Side-chain changes in a nanobody designed against a dienelactone hydrolase domain-containing protein

Target, a dienelactone hydrolase domain-containing protein from Agaricomycetes (possibly one domain of it): MRKNIKHTWSGYCFGAPFVMDLCAAGSVVAGALAHPAFIDESHFEKLEGPLLLSCPEDDFTFPHAARRRAEDIMVSRKCTYYFQVFSGVKHGFAVRGDPDIETERWAKEESARGIKEWFDRFTA

Starting binder, a nanobody (VHH): QVQLVETGGGLVQAGGSLRLSCAASGNIDSFLGMGWYRQAPGKQRELVAAIYRDDSLEYADSVQGRFTISRDNAKNAVYLQMNSLTPEDTAVYFCNARRHRDDYGLSVEEYWGQGTQVTVSS

Predicted starting complex, target first:
Amino acid sequence: MRKNIKHTWSGYCFGAPFVMDLCAAGSVVAGALAHPAFIDESHFEKLEGPLLLSCPEDDFTFPHAARRRAEDIMVSRKCTYYFQVFSGVKHGFAVRGDPDIETERWAKEESARGIKEWFDRFTA
Amino acid sequence: QVQLVETGGGLVQAGGSLRLSCAASGNIDSFLGMGWYRQAPGKQRELVAAIYRDDSLEYADSVQGRFTISRDNAKNAVYLQMNSLTPEDTAVYFCNARRHRDDYGLSVEEYWGQGTQVTVSS
Repeated sequence: MRKNIKHTWSGYCFGAPFVMDLCAAGSVVAGALAHPAFIDESHFEKLEGPLLLSCPEDDFTFPHAARRRAEDIMVSRKCTYYFQVFSGVKHGFAVRGDPDIETERWAKEESARGIKEWFDRFTA
Repeated sequence: QVQLVETGGGLVQAGGSLRLSCAASGNIDSFLGMGWYRQAPGKQRELVAAIYRDDSLEYADSVQGRFTISRDNAKNAVYLQMNSLTPEDTAVYFCNARRHRDDYGLSVEEYWGQGTQVTVSS
């Protein structure tokens, strides 16, 4: 029997639309994004199932105003979500964060921990 | 209006190398980044590599260590150096660019090139 494991993409800007599409189709039990790029309002309007967003404070691909708009949509639709925003880090932090810089190390590790715990919550 | 033009595709033997080029013309203000996708017959189009405005890079796992994306800002061009090619790399390779259309940054406008064929023979 094939093992039915659900994953998320973290650390990929370009992978975010794919995860959002999987959520909208009901193909995952939970999704998670890290420093997401190339997503738009329709992704949040179609969102089904739980979504974690792990975001740096400063991200030209998903800036502050986009984060606020995305949350507004998810609140109005009563989505199940978890929105992390890490100060002092930038786009790519979840993959390319420098482990020798305390702020970057902590944010990278906390992002990974949060995603694991999110998936554990919905796969137990 | 934006045009993306790919060059550099062709036929190569396994183990060989190719270098793809993509030049952007037209209104390129506010591009977030440029990249390469590929599509083999009967398969979904997949990301290969991307380079963003802040010089951060992303690679598909299947090409990590073999392919290198780079950019020439003066020419508004990106390049994909493909080394150690295998028949599984055979596909049409497309140049892609993306930008935000709105002030909030929650809308995406995409541009695609026509594609260039890469064929890797065994």

The site has two neighbouring parts. Target loops present the aromatic rings of Phe14, Phe38 and Phe60, along with Cys13 and Thr61. Nearby, target Ile39, Phe44 and Phe62 join a helix carrying Ala65, Ala66, Arg69 and Ala70. The binder meets the aromatic loops with its three complementarity-determining regions (CDRs) and framework Leu47, and reaches the helix with CDR3. Residues are numbered sequentially along each chain, without an antibody numbering scheme.

All structures and binding outcomes here are computational estimates, and none has been measured. Each variant is made from the running best and compared with it, beginning with the starting binder.

(1) The change is tryptophan in place of Asp54, a CDR2 residue that rests against target Phe60. For this variant, predicted binding to the target is much lower, and Asp54 stays. The binder can no longer be placed reliably, so no new contacts can be assigned. The large indole may not fit, or the position may depend on the carboxylate that is removed.

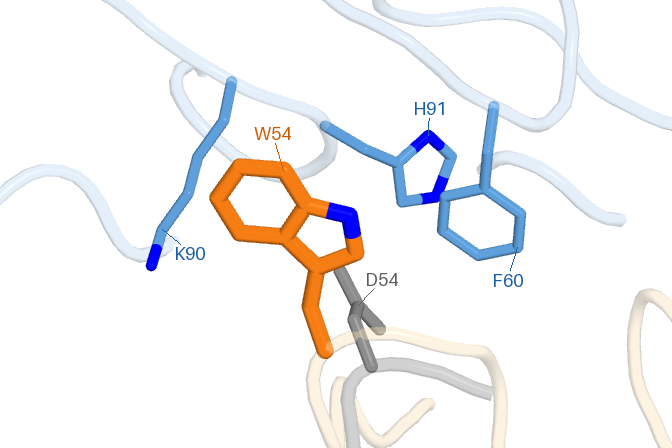
Tryptophan (orange) in place of binder Asp54 (gray), overlaid on the earlier pose, with target Phe60, Lys90 and His91 in blue. Dashes in these pictures mark polar contacts in a single prediction; some don't hold up in repeat predictions, and the text doesn't count them.

(2) This variant has threonine in place of Tyr104 in CDR3. The tyrosine lies against target Ala65, and its backbone forms a hydrogen bond with that of target Ala66. The prediction is essentially no effect on binding, and the change is not adopted. Threonine loses the Ala65 contact but keeps the hydrogen bond, which does not involve the side chain. The aromatic ring therefore appears dispensable.

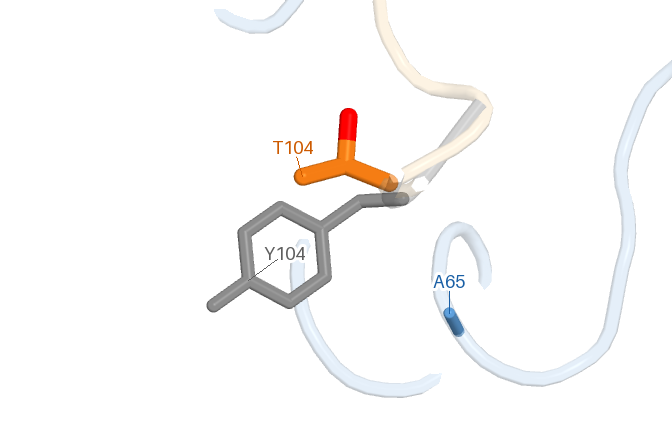
Threonine in place of binder Tyr104, with target Ala65.

(3) Serine in place of Asp54 puts a small, neutral side chain where the aspartate meets target Phe60. The variant is predicted to bind far worse and is dropped. No dependable model of the complex emerges. Serine is unlikely to crowd anything, so bulk cannot explain both results at this position. More probably, the charge or hydrogen-bonding geometry of aspartate matters.

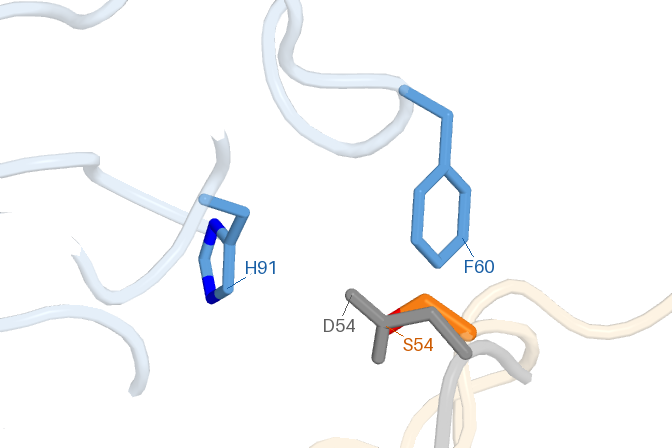
Serine in place of binder Asp54, with target Phe60 and His91.

(4) The change is tyrosine in place of Leu32, a CDR1 residue in contact with target Phe38 and Phe60. This form of the binder is expected to grip the target much less tightly, so leucine is retained. Its position on the target is too uncertain for contacts to be read. Although aromatic rings often pair well, the rigid tyrosine ring and its polar hydroxyl may be hard to accommodate beside these two phenylalanines.

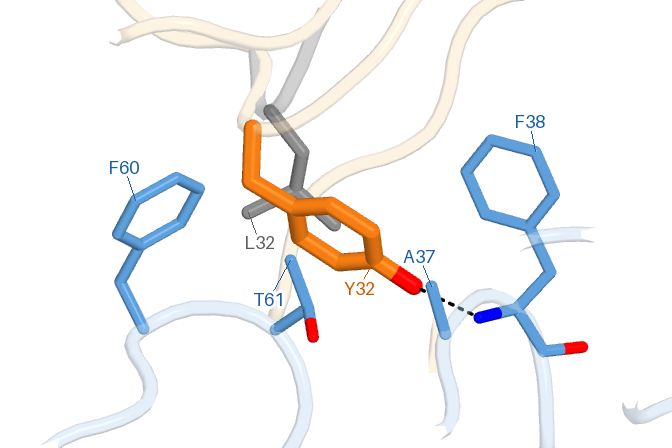
Tyrosine in place of binder Leu32, with target Ala37, Phe38, Phe60 and Thr61.

(5) Isoleucine in place of Asp54 makes this neighbour of target Phe60 branched and nonpolar. Computed binding is much lower, and the starting binder remains the running best. Again the model settles on no trustworthy arrangement. Aromatic, small polar and aliphatic replacements all fare badly, which suggests that aspartate supplies something beyond contact with the ring, plausibly its negative charge.

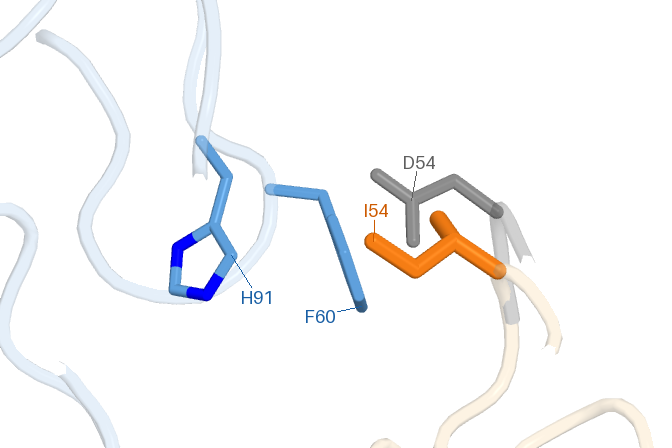
Isoleucine in place of binder Asp54, with target Phe60 and His91.

(6) This variant has serine in place of Gly33, a CDR1 residue with no consistent contact with the target. The change is predicted to enhance binding, and the variant becomes the running best. Ser33 now touches target Phe38, while the hydrogen bond from binder His100 moves from the backbone of target Thr61 to that of Phe60. A small side chain may fill space that glycine leaves empty. Serine also allows fewer backbone conformations and could steady the loop.

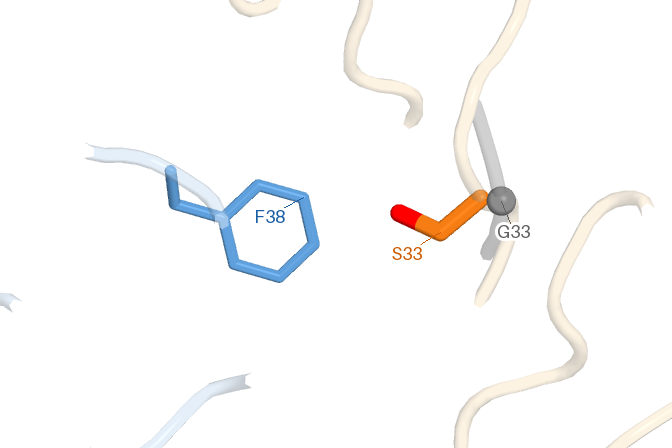
Serine in place of binder Gly33, with target Phe38.

(7) The change is lysine in place of Arg98, a CDR3 residue lying against target Phe38. The variant shows neither gain nor loss in predicted binding, and arginine stays. Lysine keeps the Phe38 contact, and binder His100 regains a hydrogen bond to the backbone of target Thr61. Both side chains are long and positively charged, and either seems able to cover the ring.

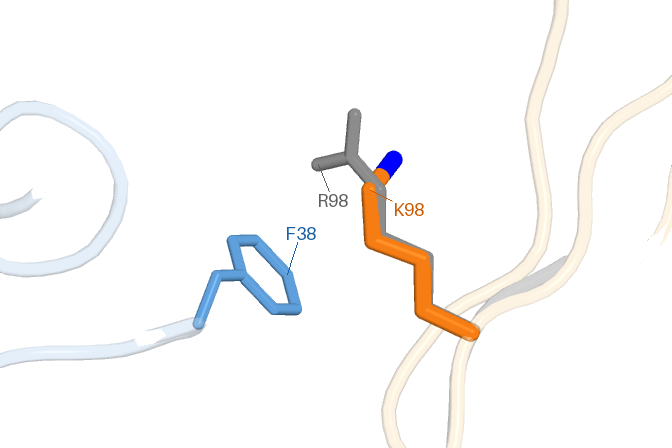
Lysine in place of binder Arg98, with target Phe38.

(8) This variant carries isoleucine in place of His100 in CDR3. The histidine forms a hydrogen bond to the backbone of target Phe60 and leans on Thr61. The isoleucine form is modelled as holding the target far less tightly and is set aside. It yields no reliable bound structure. An isoleucine side chain cannot form hydrogen bonds, so loss of the polar link to the target loop is a likely cause, though its different shape may also count.

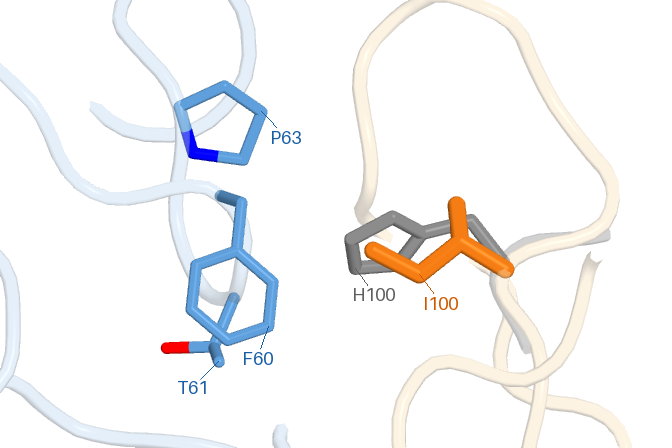
Isoleucine in place of binder His100, with target Phe60, Thr61 and Pro63.

(9) Isoleucine in place of Arg53 alters a CDR2 residue that contacts target Phe60. Predicted binding is much lower, and Arg53 is kept. Isoleucine still touches Phe60. Elsewhere, binder Leu32 gains a contact with target Thr61, and binder Tyr52 shifts from target Cys13 to Phe14. These modest rearrangements do not explain so large a loss. The reach or charge of arginine may matter, perhaps to the shape of CDR2.

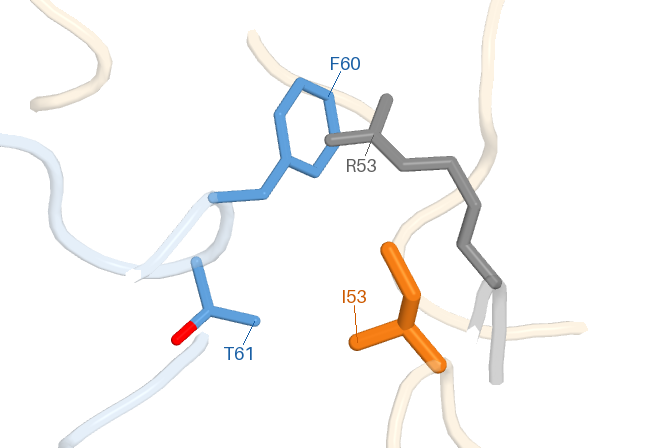
Isoleucine in place of binder Arg53, with target Phe60 and Thr61.

(10) The change is serine in place of Leu106 in CDR3. The leucine nestles among target Ile39, Asp40, Glu41, Phe44, Phe62, Ala66, Arg69 and Ala70, and shares a backbone hydrogen bond with Glu41. The prediction is sharply reduced binding, so leucine stays. Serine keeps only the hydrogen bond and contact with Glu41. Binder Leu47 picks up target Phe14, and binder His100 touches target Pro63 and moves its hydrogen bond from Phe60 to Thr61. These adjustments apparently cannot make up for emptying a largely hydrophobic pocket.

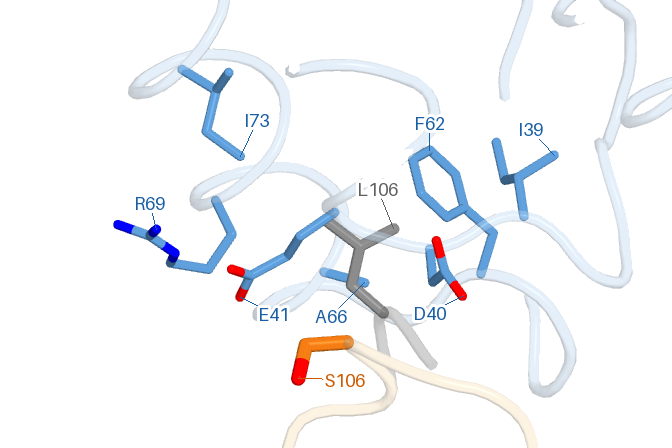
Serine in place of binder Leu106, with target Ile39, Asp40, Glu41, Phe62, Ala66, Arg69 and Ile73.

(11) This variant has aspartate in place of Gly105, a CDR3 residue that only grazes target Thr61, Pro63 and Ala66. It is expected to bind far worse and is discarded. With no credible placement of the binder, the cause is uncertain. There may be no room for a charged side chain so close to the target, or the loop may need the flexibility of glycine to seat its neighbour Leu106.

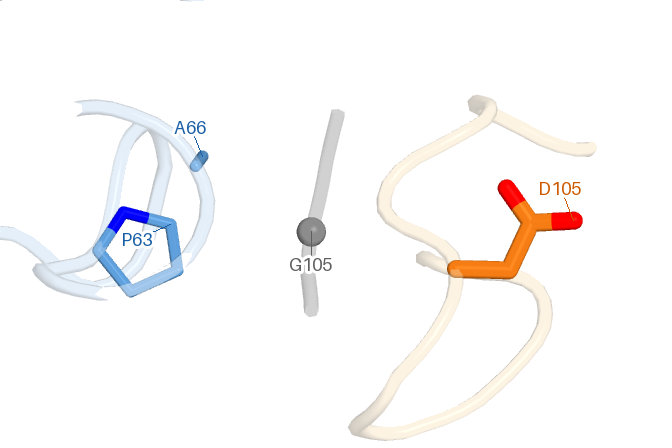
Aspartate in place of binder Gly105, overlaid on the earlier pose, with target Pro63 and Ala66.

(12) Alanine in place of Ser56 removes a hydroxyl from a CDR2 residue in marginal contact with target Arg96. This form is predicted to grip the target about as tightly, and the running best is unchanged. Alanine brushes Arg96 just as lightly, which suggests that the hydroxyl contributes little at this edge of the interface.

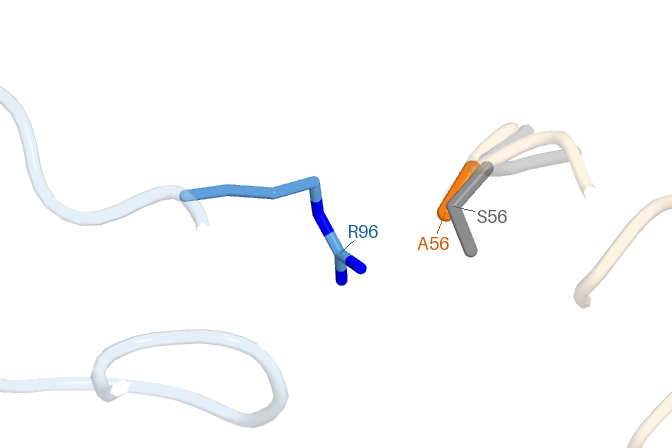
Alanine in place of binder Ser56, with target Arg96.

(13) The change is isoleucine in place of Tyr104. In the running best, this CDR3 tyrosine contacts target Ala65 and Arg69, forms a hydrogen bond to Glu41, and pairs its backbone with that of Ala66. Predicted binding is higher, and Ile104 joins Ser33 in the running best. Isoleucine gives up the Glu41 bond but keeps the other interactions. A compact nonpolar side chain may better suit the alanine and the aliphatic stem of the arginine. That would fit the neutral result for the smaller, more polar threonine, although that variant lacks Ser33.

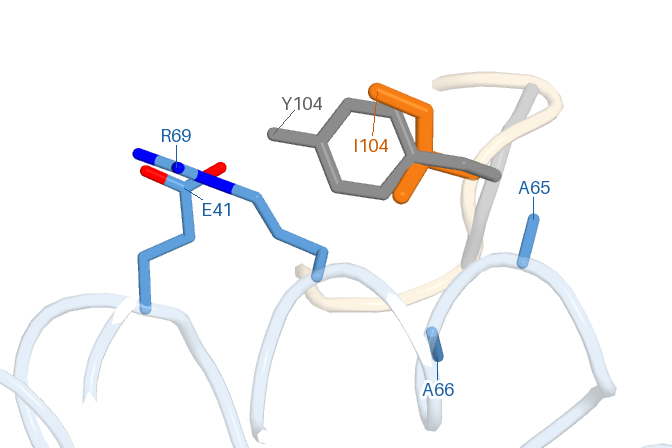
Isoleucine in place of binder Tyr104, with target Glu41, Ala65, Ala66 and Arg69.

(14) This variant carries leucine in place of Tyr52, a CDR2 residue that sits against target Cys13 and Phe38. The change is computed to enhance binding and is carried into the running best. Leucine contacts target Phe14 and Phe60 instead. Binder Leu47 and Ala50 also gain contact with Phe14, as does binder Ser33 with Phe38. The smaller side chain probably lets the surrounding binder surface settle closer to the aromatic loops while keeping the contact hydrophobic.

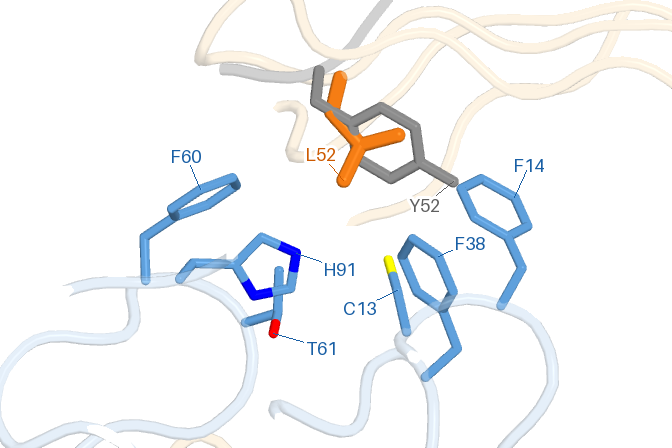
Leucine in place of binder Tyr52, with target Cys13, Phe14, Phe38, Phe60, Thr61 and His91.

(15) The change is asparagine in place of His100, the CDR3 residue that bonds to the backbone of target Phe60 and rests on Thr61. The variant is predicted to bind worse and is dropped. Asparagine scarcely reaches Phe60, and a salt bridge present in the running best, between binder Asp54 and target Arg96, is lost. Asparagine can form hydrogen bonds but may be too short here. Together with the isoleucine result, this suggests that the position needs both the polarity and the shape of histidine.

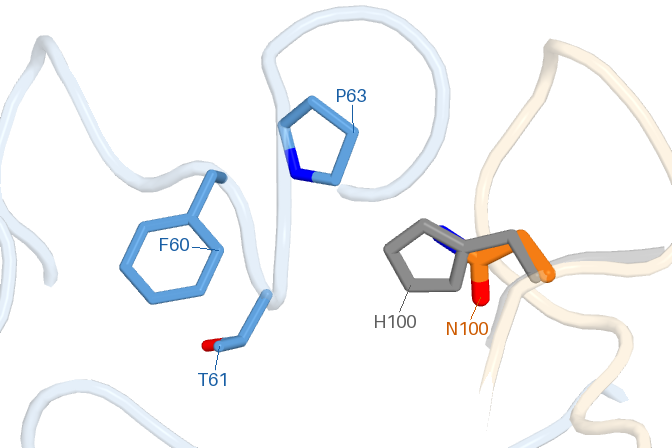
Asparagine in place of binder His100, with target Phe60, Thr61 and Pro63.

(16) Methionine in place of Leu32 lengthens the CDR1 side chain that meets target Phe38 and Phe60. This form is expected to hold the target about as tightly, and leucine stays. Methionine keeps both contacts and adds one with target Thr61, to no evident benefit. Being flexible and nonpolar, it can probably adapt to a space that tyrosine cannot.

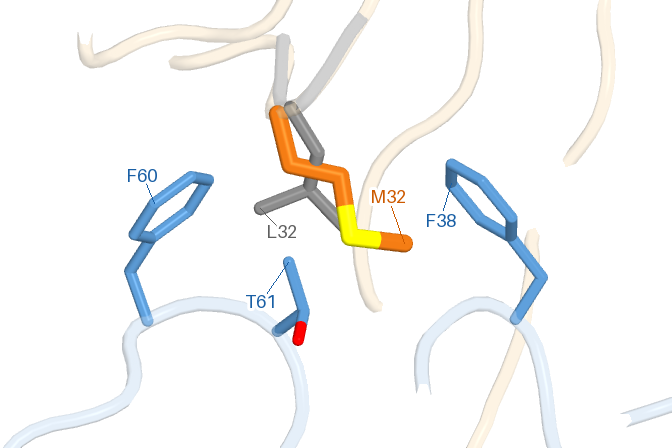
Methionine in place of binder Leu32, with target Phe38, Phe60 and Thr61.

The best design overall is variant 14, with serine in place of Gly33, leucine in place of Tyr52 and isoleucine in place of Tyr104. It is predicted to bind far better than the starting binder, and its interface is modelled with confidence.

Final sequence: QVQLVETGGGLVQAGGSLRLSCAASGNIDSFLSMGWYRQAPGKQRELVAAILRDDSLEYADSVQGRFTISRDNAKNAVYLQMNSLTPEDTAVYFCNARRHRDDIGLSVEEYWGQGTQVTVSS

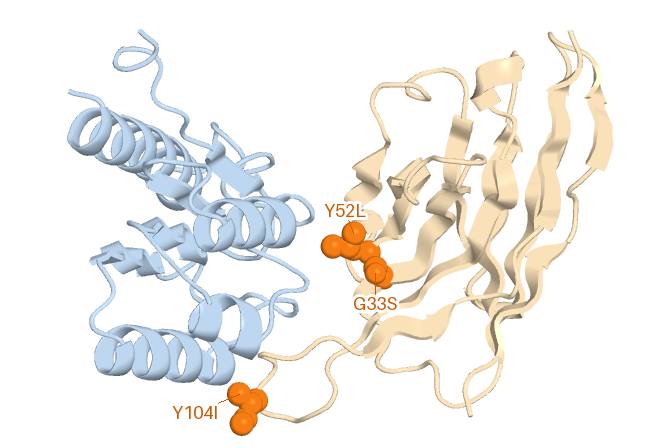
The whole final complex, with the target in pale blue, the binder in pale orange and the side chains that differ from the start as orange spheres.

At the target's aromatic loops, the predictions favor closely fitting side chains of modest size. These are leucine at binder position 52 against Phe14 and Phe60, leucine or methionine at 32 against Phe38 and Phe60, and serine at 33 against Phe38. Binder Leu47, Ala50 and Glu58 also cover target Phe14, while Val108 and either arginine or lysine at 98 cover target Phe38. On the helical side, the predictions favor leucine at binder position 106 to fill the pocket and isoleucine at 104 against target Ala65 and Arg69, each held by a backbone hydrogen bond.

Among the binder's polar residues, the predictions favor His100 for its bond to the target backbone, Arg53 for reasons the contacts leave open, and Asp54, whose salt bridge to target Arg96 in the final model may explain its sensitivity to replacement. They argue against tyrosine at 32, a small polar residue at 106, and the uncharged replacements tried at 53 and 54. They also argue against isoleucine or asparagine at 100, and against aspartate at 105, where glycine seems to matter despite making so little contact.